Target sequence, a dehydratase from Halobacteria: MTTTPTEGETRTFSRTFTNEEVAAFADLSGDRGQHHVEGETPMVHGLLTATLPTKIGGDMDFIAREMTFQFRRPVYVGEEITCETTVEDVVSSPERHEMVVSFACKNEDDEVVLAGDIDGVIFRN

Starting sequence, a 79-residue minibinder: MIDEKLEEFLEKLLEEGRFKDFAALELAFEIIASRAMSSGEEKYGVTLESPNVKVYFEFSKKDGIPTLKIRVEYYEDLR

Predicted starting complex, target first:
Amino acid sequence: MTTTPTEGETRTFSRTFTNEEVAAFADLSGDRGQHHVEGETPMVHGLLTATLPTKIGGDMDFIAREMTFQFRRPVYVGEEITCETTVEDVVSSPERHEMVVSFACKNEDDEVVLAGDIDGVIFRN
Amino acid sequence: MIDEKLEEFLEKLLEEGRFKDFAALELAFEIIASRAMSSGEEKYGVTLESPNVKVYFEFSKKDGIPTLKIRVEYYEDLR
């Protein structure tokens, strides 16, 4: 029982996105819009910023069934973004924990850039 | 370093076995994002299906806030 979630539990993860990461993601995704590839501080792709909450979920072996992402502010290369998740609800059975997790990612000015929630499960051993 | 982080993310998605057709999921997401950015429509959706999973993508603007909703149906263990 190494990953038994509790309501109110929080986790954090921070990243500073680089030009190299955005360029690699543009190549991988095919999204080479000018705002992502031009200038010294291009805009970071929305899906790339979504890796913050999904990284935290993956560390918990959380399997998402429904996710909502609100893209509240643009994120630019060089900004450090900190994501915090909060376990809002847990319903447990012998087989699994069903959970709702909320998240908010903030820039260095404490402004929310990405927010939302994820509904999913963690299977029990 | 950069490639390692992106590789780790993609490997985690693949390791869960939920997105067997990962390239198709990326294409669907890019189509949704591109059309939402250019269309001006308040709501736009795409459905992607593979042998193991069905994924629903819905882009909308709720009170002016761009919102992406993703729902995943797993054909075996999570339904």

The site comprises a target strand, Ile63 to Phe71, and neighbouring helices bearing Phe25, Leu28, Leu47 and Thr54. Binder strand 3 initially pairs with this strand through backbone hydrogen bonds. All structures and outcomes here are computed, not measured. Mutations, numbered helices and numbered strands belong to the binder, as do residues not labelled as the target's. Each design modifies the working design, the best so far.

## Design 1

Lys12Arg alters a noncontacting helix 1 position, and Leu78Phe a loop residue touching target Ile63 and Phe123. The pair has a neutral predicted influence on binding and is dropped. Phe78 additionally reaches target Val121, but the binder shifts and Leu68 leaves target Phe71.

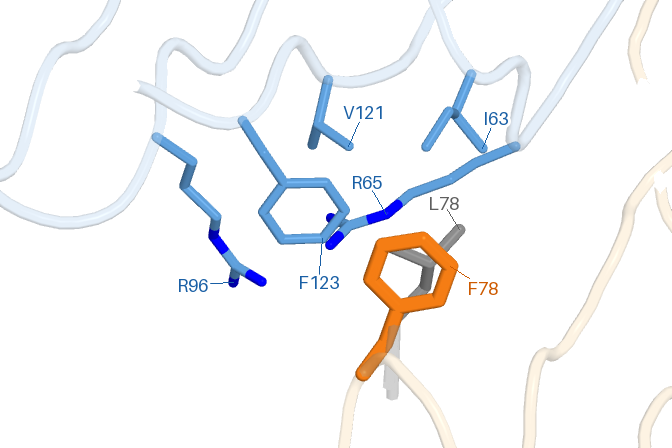
Leu78Phe (old side chain gray, new orange) with target Ile63, Val121 and Phe123 (blue). Here and below, any dashes link polar atoms that lie close in one sampled model; only those that persist from model to model count as bonds in the text.

## Design 2

Ile2Leu and Glu16Asp change noncontacting helix 1 positions. In strand 3, Leu68Asp replaces a residue against target Phe69 and Phe71, and Arg71Lys one grazing target Arg65 and Glu66. The set greatly weakens the predicted interaction. No reliable binding mode emerges, plausibly because Asp68 brings charge to an aromatic surface.

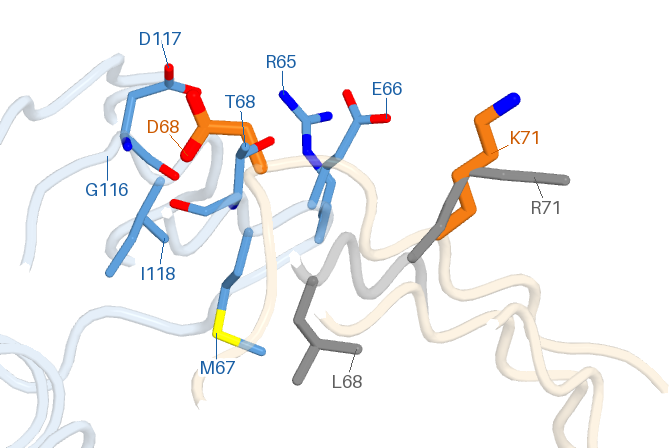
Leu68Asp and Arg71Lys, overlaid on the earlier pose, with target Arg65 to Thr68.

## Design 3

In helix 2, Phe22Tyr changes a residue without stable contacts and Phe29Met one grazing target Leu47; Leu68Met replaces the leucine against target Phe69 and Phe71. The variant is predicted to perform better and becomes the working design. Tyr22 meets target Thr54 and hydrogen-bonds to the backbone of target Phe62 and Ala64, while Met29 contacts target Leu47 and Phe69. These gains may outweigh the packing lost at position 68.

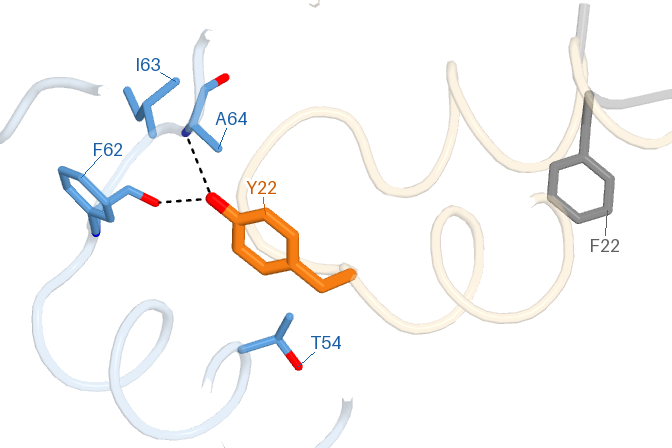
Phe22Tyr, with the old binder overlaid on the new pose, beside target Thr54, Phe62 and Ala64.

## Design 4

Phe59Trp changes a strand 2 residue touching target Met43. In strand 3, Ile70Asp alters a contact with target Met67 and Phe69, and Val72Tyr one with target Arg65. The computed verdict is unfavorable. Trp59 reaches target Phe71 and Tyr72 target Met67, but Asp70 keeps only its backbone bond, suggesting that charge suits this nonpolar patch poorly.

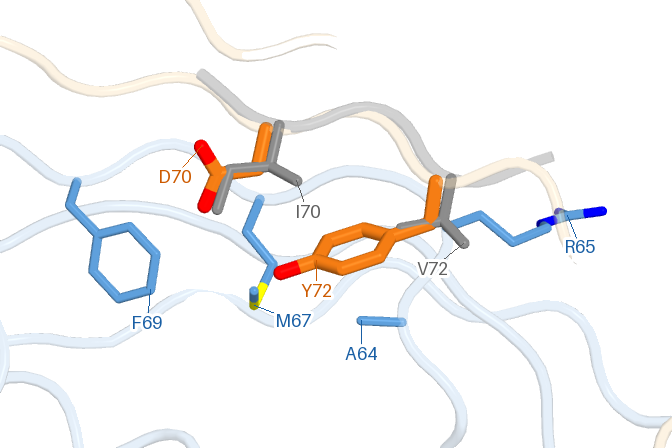
Ile70Asp and Val72Tyr with target Arg65, Met67 and Phe69.

## Design 5

Glu30Asp shortens a helix 2 residue touching target Phe25, Ser29 and Leu47. Met68Ser and Ile70Met alter residues paired with target Phe69 and Met67, respectively. The set is predicted to weaken binding. Asp30 leaves target Ser29 and lies near target Asp31, possibly causing repulsion. Ser68 touches target Phe71, while Met70 lacks the isoleucine's contact with target Phe69.

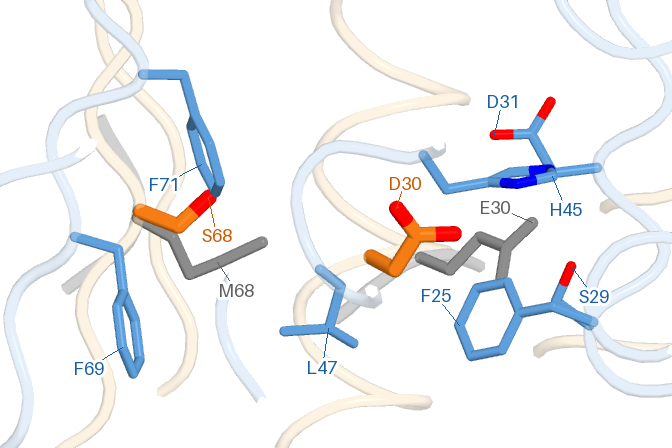
Glu30Asp and Met68Ser with target Phe25, Asp31, Leu47 and Phe71.

## Design 6

In helix 2, Ile31Met changes a noncontacting residue and Ala33Met one grazing target Met43. The pair has a neutral modelled influence on binding and is not retained. Met31 reaches target Ser29, and Met33 target Leu47 and Phe71. Losing the hydrogen bond from Tyr74 to target Ala64 may offset these gains.

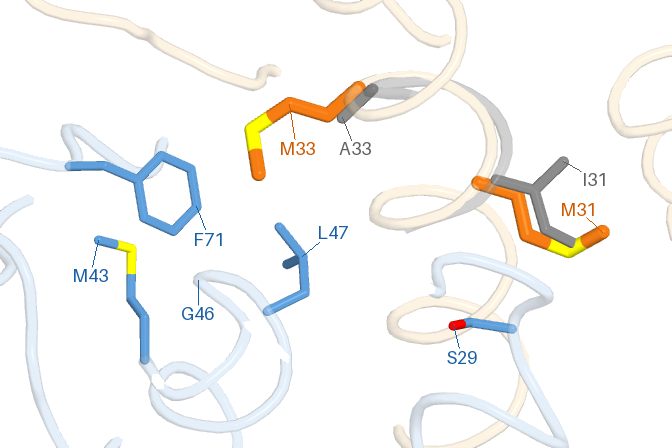
Ala33Met and Ile31Met with target Ser29, Leu47 and Phe71.

## Design 7

Leu25Ala (helix 2) and Ile70Val shorten residues touching target Met67. Ser38Thr changes a noncontacting helix 2 position, and Leu78Ile the contact with target Ile63 and Phe123. Together they weaken the predicted interaction. Ala25 loses contact, Val70 and Met29 miss target Phe69, and Ile78 keeps only target Phe123, suggesting a cumulative loss of packing.

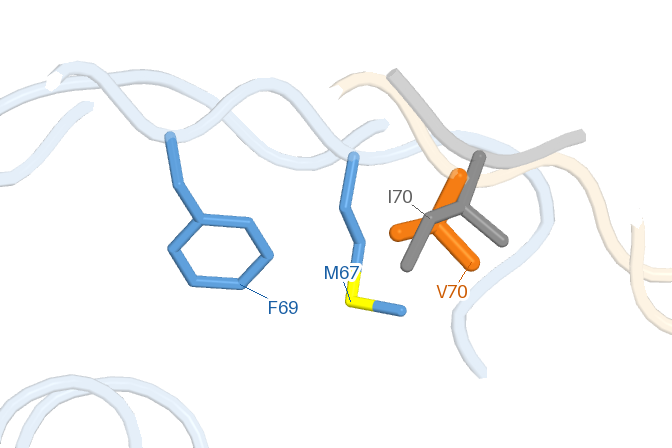
Ile70Val with target Met67 and Phe69.

## Design 8

Tyr22His replaces the tyrosine bonded to the target backbone, Pro66Asn a strand 3 residue on target Met43 and Phe71, and Val72Glu the valine on target Arg65. The variant is predicted to perform worse than the working design. Strand pairing survives, but His22 has no stable contact, perhaps because it lacks tyrosine's reach.

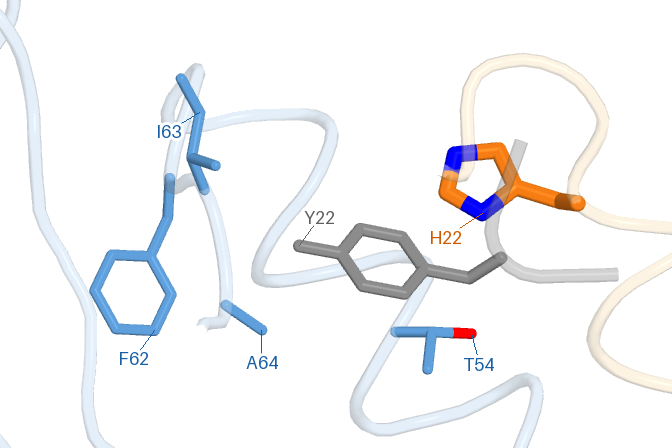
Tyr22His with target Thr54, Phe62 and Ala64.

## Design 9

Glu26Phe replaces a helix 2 residue touching target Ala50 and Thr51 and hydrogen-bonded to target Thr54. Ala33Asp and Ser34Asp change positions with little or no contact, and Leu78Tyr one on target Ile63 and Phe123. The computed verdict is strongly unfavorable. The binder shifts, Phe26 merely grazes target Leu47, and Asp33 approaches target Asp31. Bulk and repulsion may both contribute.

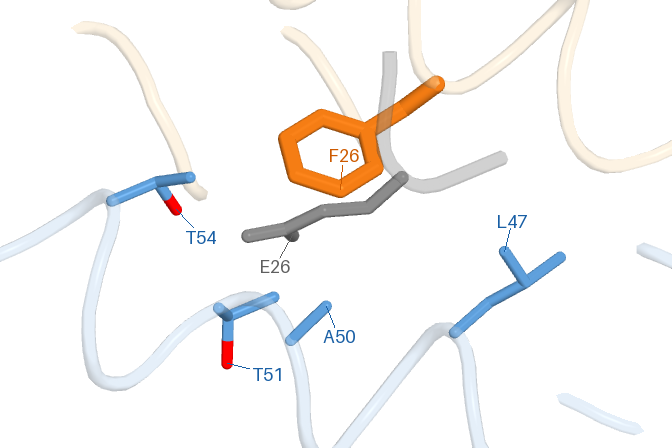
Glu26Phe with target Leu47, Ala50, Thr51 and Thr54.

## Design 10

In helix 2, Glu26Leu replaces the partner of target Thr54, Leu27Met a residue on target Leu28, and Ile31Met a noncontacting one. Ile70Met alters the contact with target Met67 and Phe69. The set is predicted to strengthen binding and is carried forward. Leu26 fits against target Ala50, Thr51, Thr54 and Phe69, Met27 adds target Phe25 and Ser29, and Met31 also meets that serine. Broader helix packing probably compensates for contacts lost at positions 70, 74 and 78.

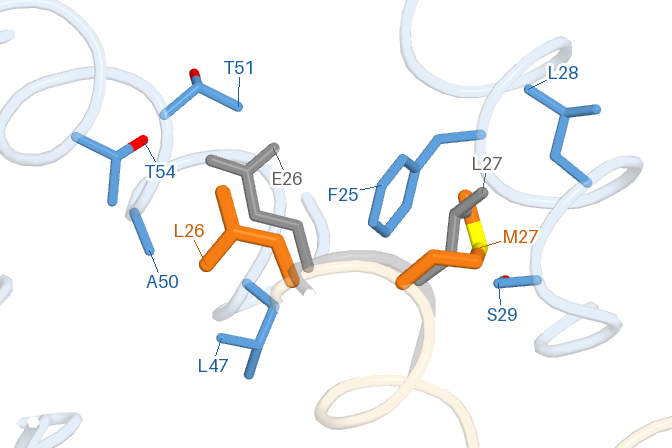
Glu26Leu and Leu27Met with target Phe25, Leu28, Ala50 and Thr54.

## Design 11

Ile2Met changes a residue now touching target Gly30, while Leu25Tyr and Met70Glu replace two against target Met67. The combination strongly disfavors predicted binding. The binder cannot be placed reliably, so contacts offer no explanation, although charge or crowding beside target Met67 is plausible.

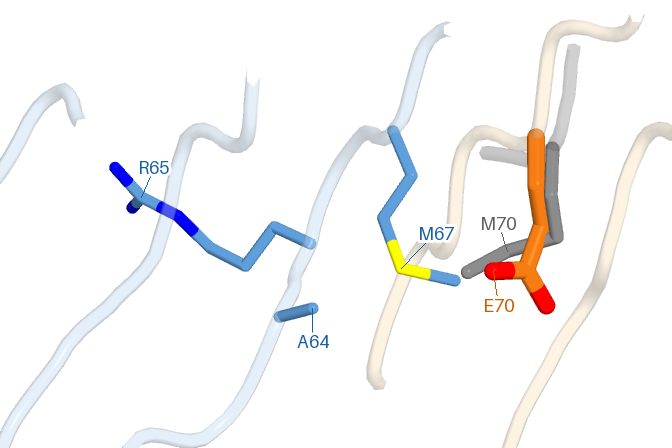
Met70Glu with target Ala64, Arg65 and Met67.

## Design 12

Met29Tyr replaces the helix 2 residue on target Leu47 and Phe69, and Ser34Ala one now touching target Asp31. The pair greatly weakens the modelled interaction. Ala34 keeps its contact, whereas Tyr29 trades target Leu47 for target Met67. A rigid ring may fit here less well than flexible methionine.

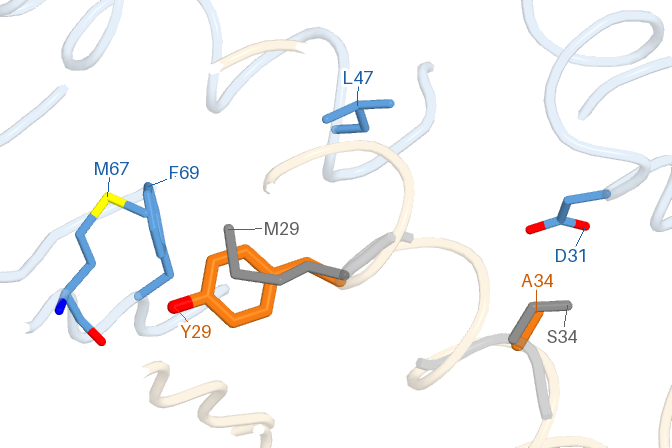
Met29Tyr and Ser34Ala with target Asp31, Leu47, Met67 and Phe69.

## Design 13

Pro66Tyr and Met70Leu change the strand partners of target Phe71 and Met67, and Leu78Phe a loop residue now out of contact. Predicted performance is on par with the working design, which stands. Both strand positions keep their backbone bonds and packing, suggesting tolerance of these side chains.

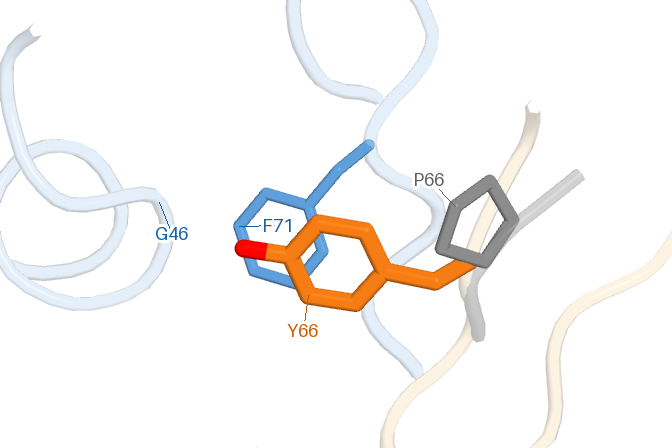
Pro66Tyr with target Gly46 and Phe71.

## Design 14

Tyr22Asn replaces the tyrosine bonded to target Phe62, Glu30Phe a glutamate now bonded to the backbone of target Leu47, and Met70Trp the partner of target Met67. The computed verdict is unfavorable. The binder shifts and Asn22 loses contact. Phe30 adds target Leu28 and Trp70 target Phe69, apparently too little to replace the lost hydrogen bonds and packing.

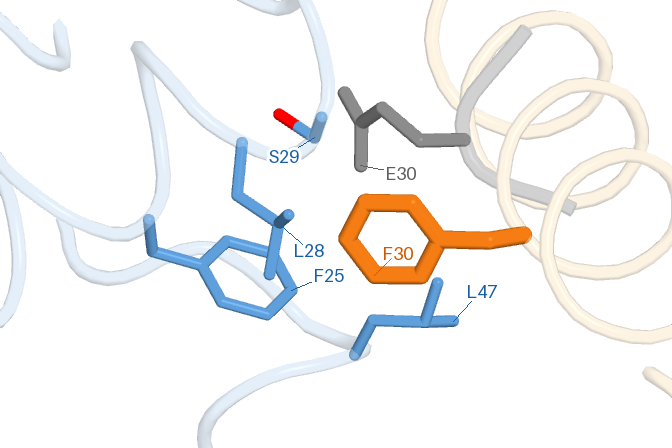
Glu30Phe, with the old binder overlaid on the new pose, beside target Phe25, Leu28, Ser29 and Leu47.

## Design 15

Leu6Val (helix 1) and Ala33Met change residues currently without stable contacts, and Met27Ile one on target Phe25, Leu28 and Ser29. The set is predicted to strengthen binding and is retained. Ile27 gives up target Ser29, while Met33 bridges target Leu47 and Phe71. That bridge may help, although it also forms in the neutral Design 6, so context probably matters.

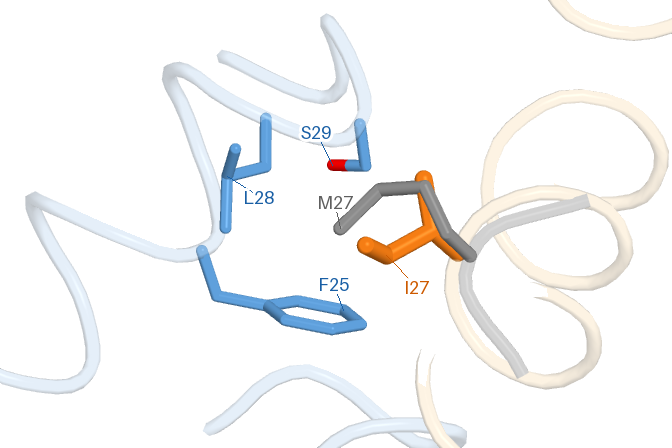
Met27Ile with target Phe25, Leu28 and Ser29.

## Design 16

Ala24Pro in helix 2 and Asn52Lys in a loop alter noncontacting residues. The pair favors predicted binding and is kept. Neither new residue contacts the target, so the effect is presumably indirect. Tyr74 regains its bond to target Ala64, Ile27 meets target Ser29 and Leu78 target Phe123, while Leu25 leaves target Met67.

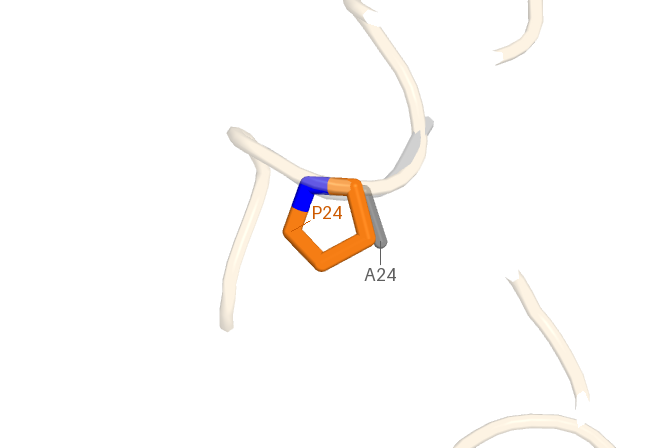
Ala24Pro, with no target residue close enough to draw.

## Design 17

Tyr22Phe removes the hydroxyl from the residue bonded to target Phe62 and Ala64, and Val72Asp changes the strand partner of target Arg65. The pair weakens the predicted interaction. Phe22 keeps the ring's packing but loses both hydrogen bonds, suggesting that the hydroxyl matters. Asp72 stays paired but may share responsibility, as nearby Tyr74 loses its contacts.

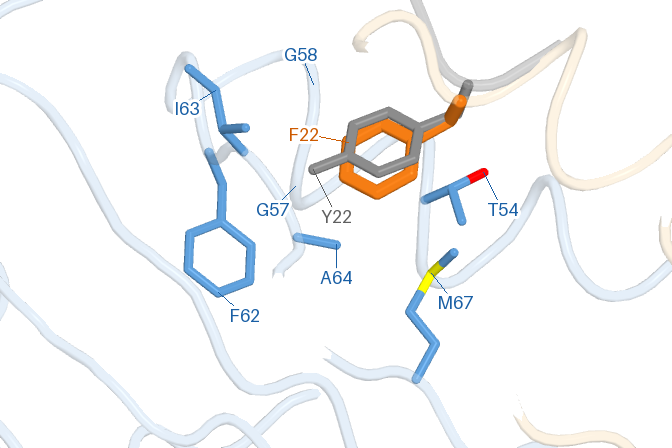
Tyr22Phe with target Thr54, Phe62, Ala64 and Met67.

## Final design

Design 16 is the overall best, with a confidently modelled interface and far better predicted binding than the start. It carries Leu6Val, Phe22Tyr, Ala24Pro, Glu26Leu, Leu27Ile, Phe29Met, Ile31Met, Ala33Met, Asn52Lys, Leu68Met and Ile70Met.

Final sequence: MIDEKVEEFLEKLLEEGRFKDYAPLLIAMEMIMSRAMSSGEEKYGVTLESPKVKVYFEFSKKDGIPTMKMRVEYYEDLR

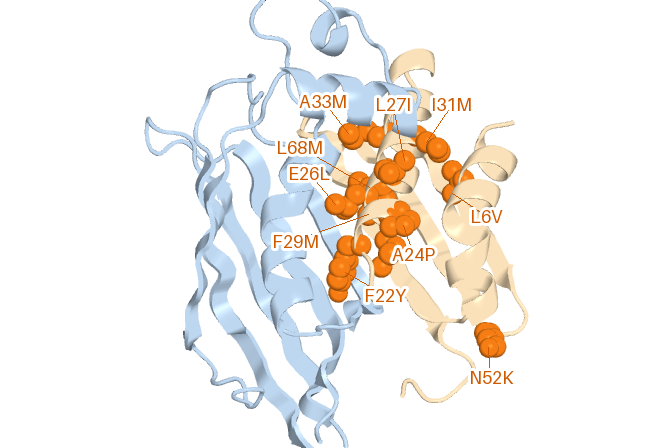
The final complex, with the target pale blue, the binder pale orange and mutated side chains as orange spheres.

The predictions favor a binder that pairs with the target strand and covers the adjacent surface with a helix. Binder positions 66, 68, 70 and 72 form backbone bonds with target Phe71, Phe69, Met67 and Arg65, preferably with medium-sized nonpolar side chains at 68 and 70. On helix 2, the favored pattern is tyrosine at 22 and glutamate at 30, both hydrogen-bonded to the target backbone, with leucine at 26, isoleucine or methionine at 27, and methionine at 29 and 33 for packing.

Because mutations come in groups, individual preferences remain inferences. The predictions argue against acidic residues at binder positions 33, 68, 70 and 72, aromatic rings at 26, 29 and 30, and replacing Tyr22 with histidine, asparagine or phenylalanine.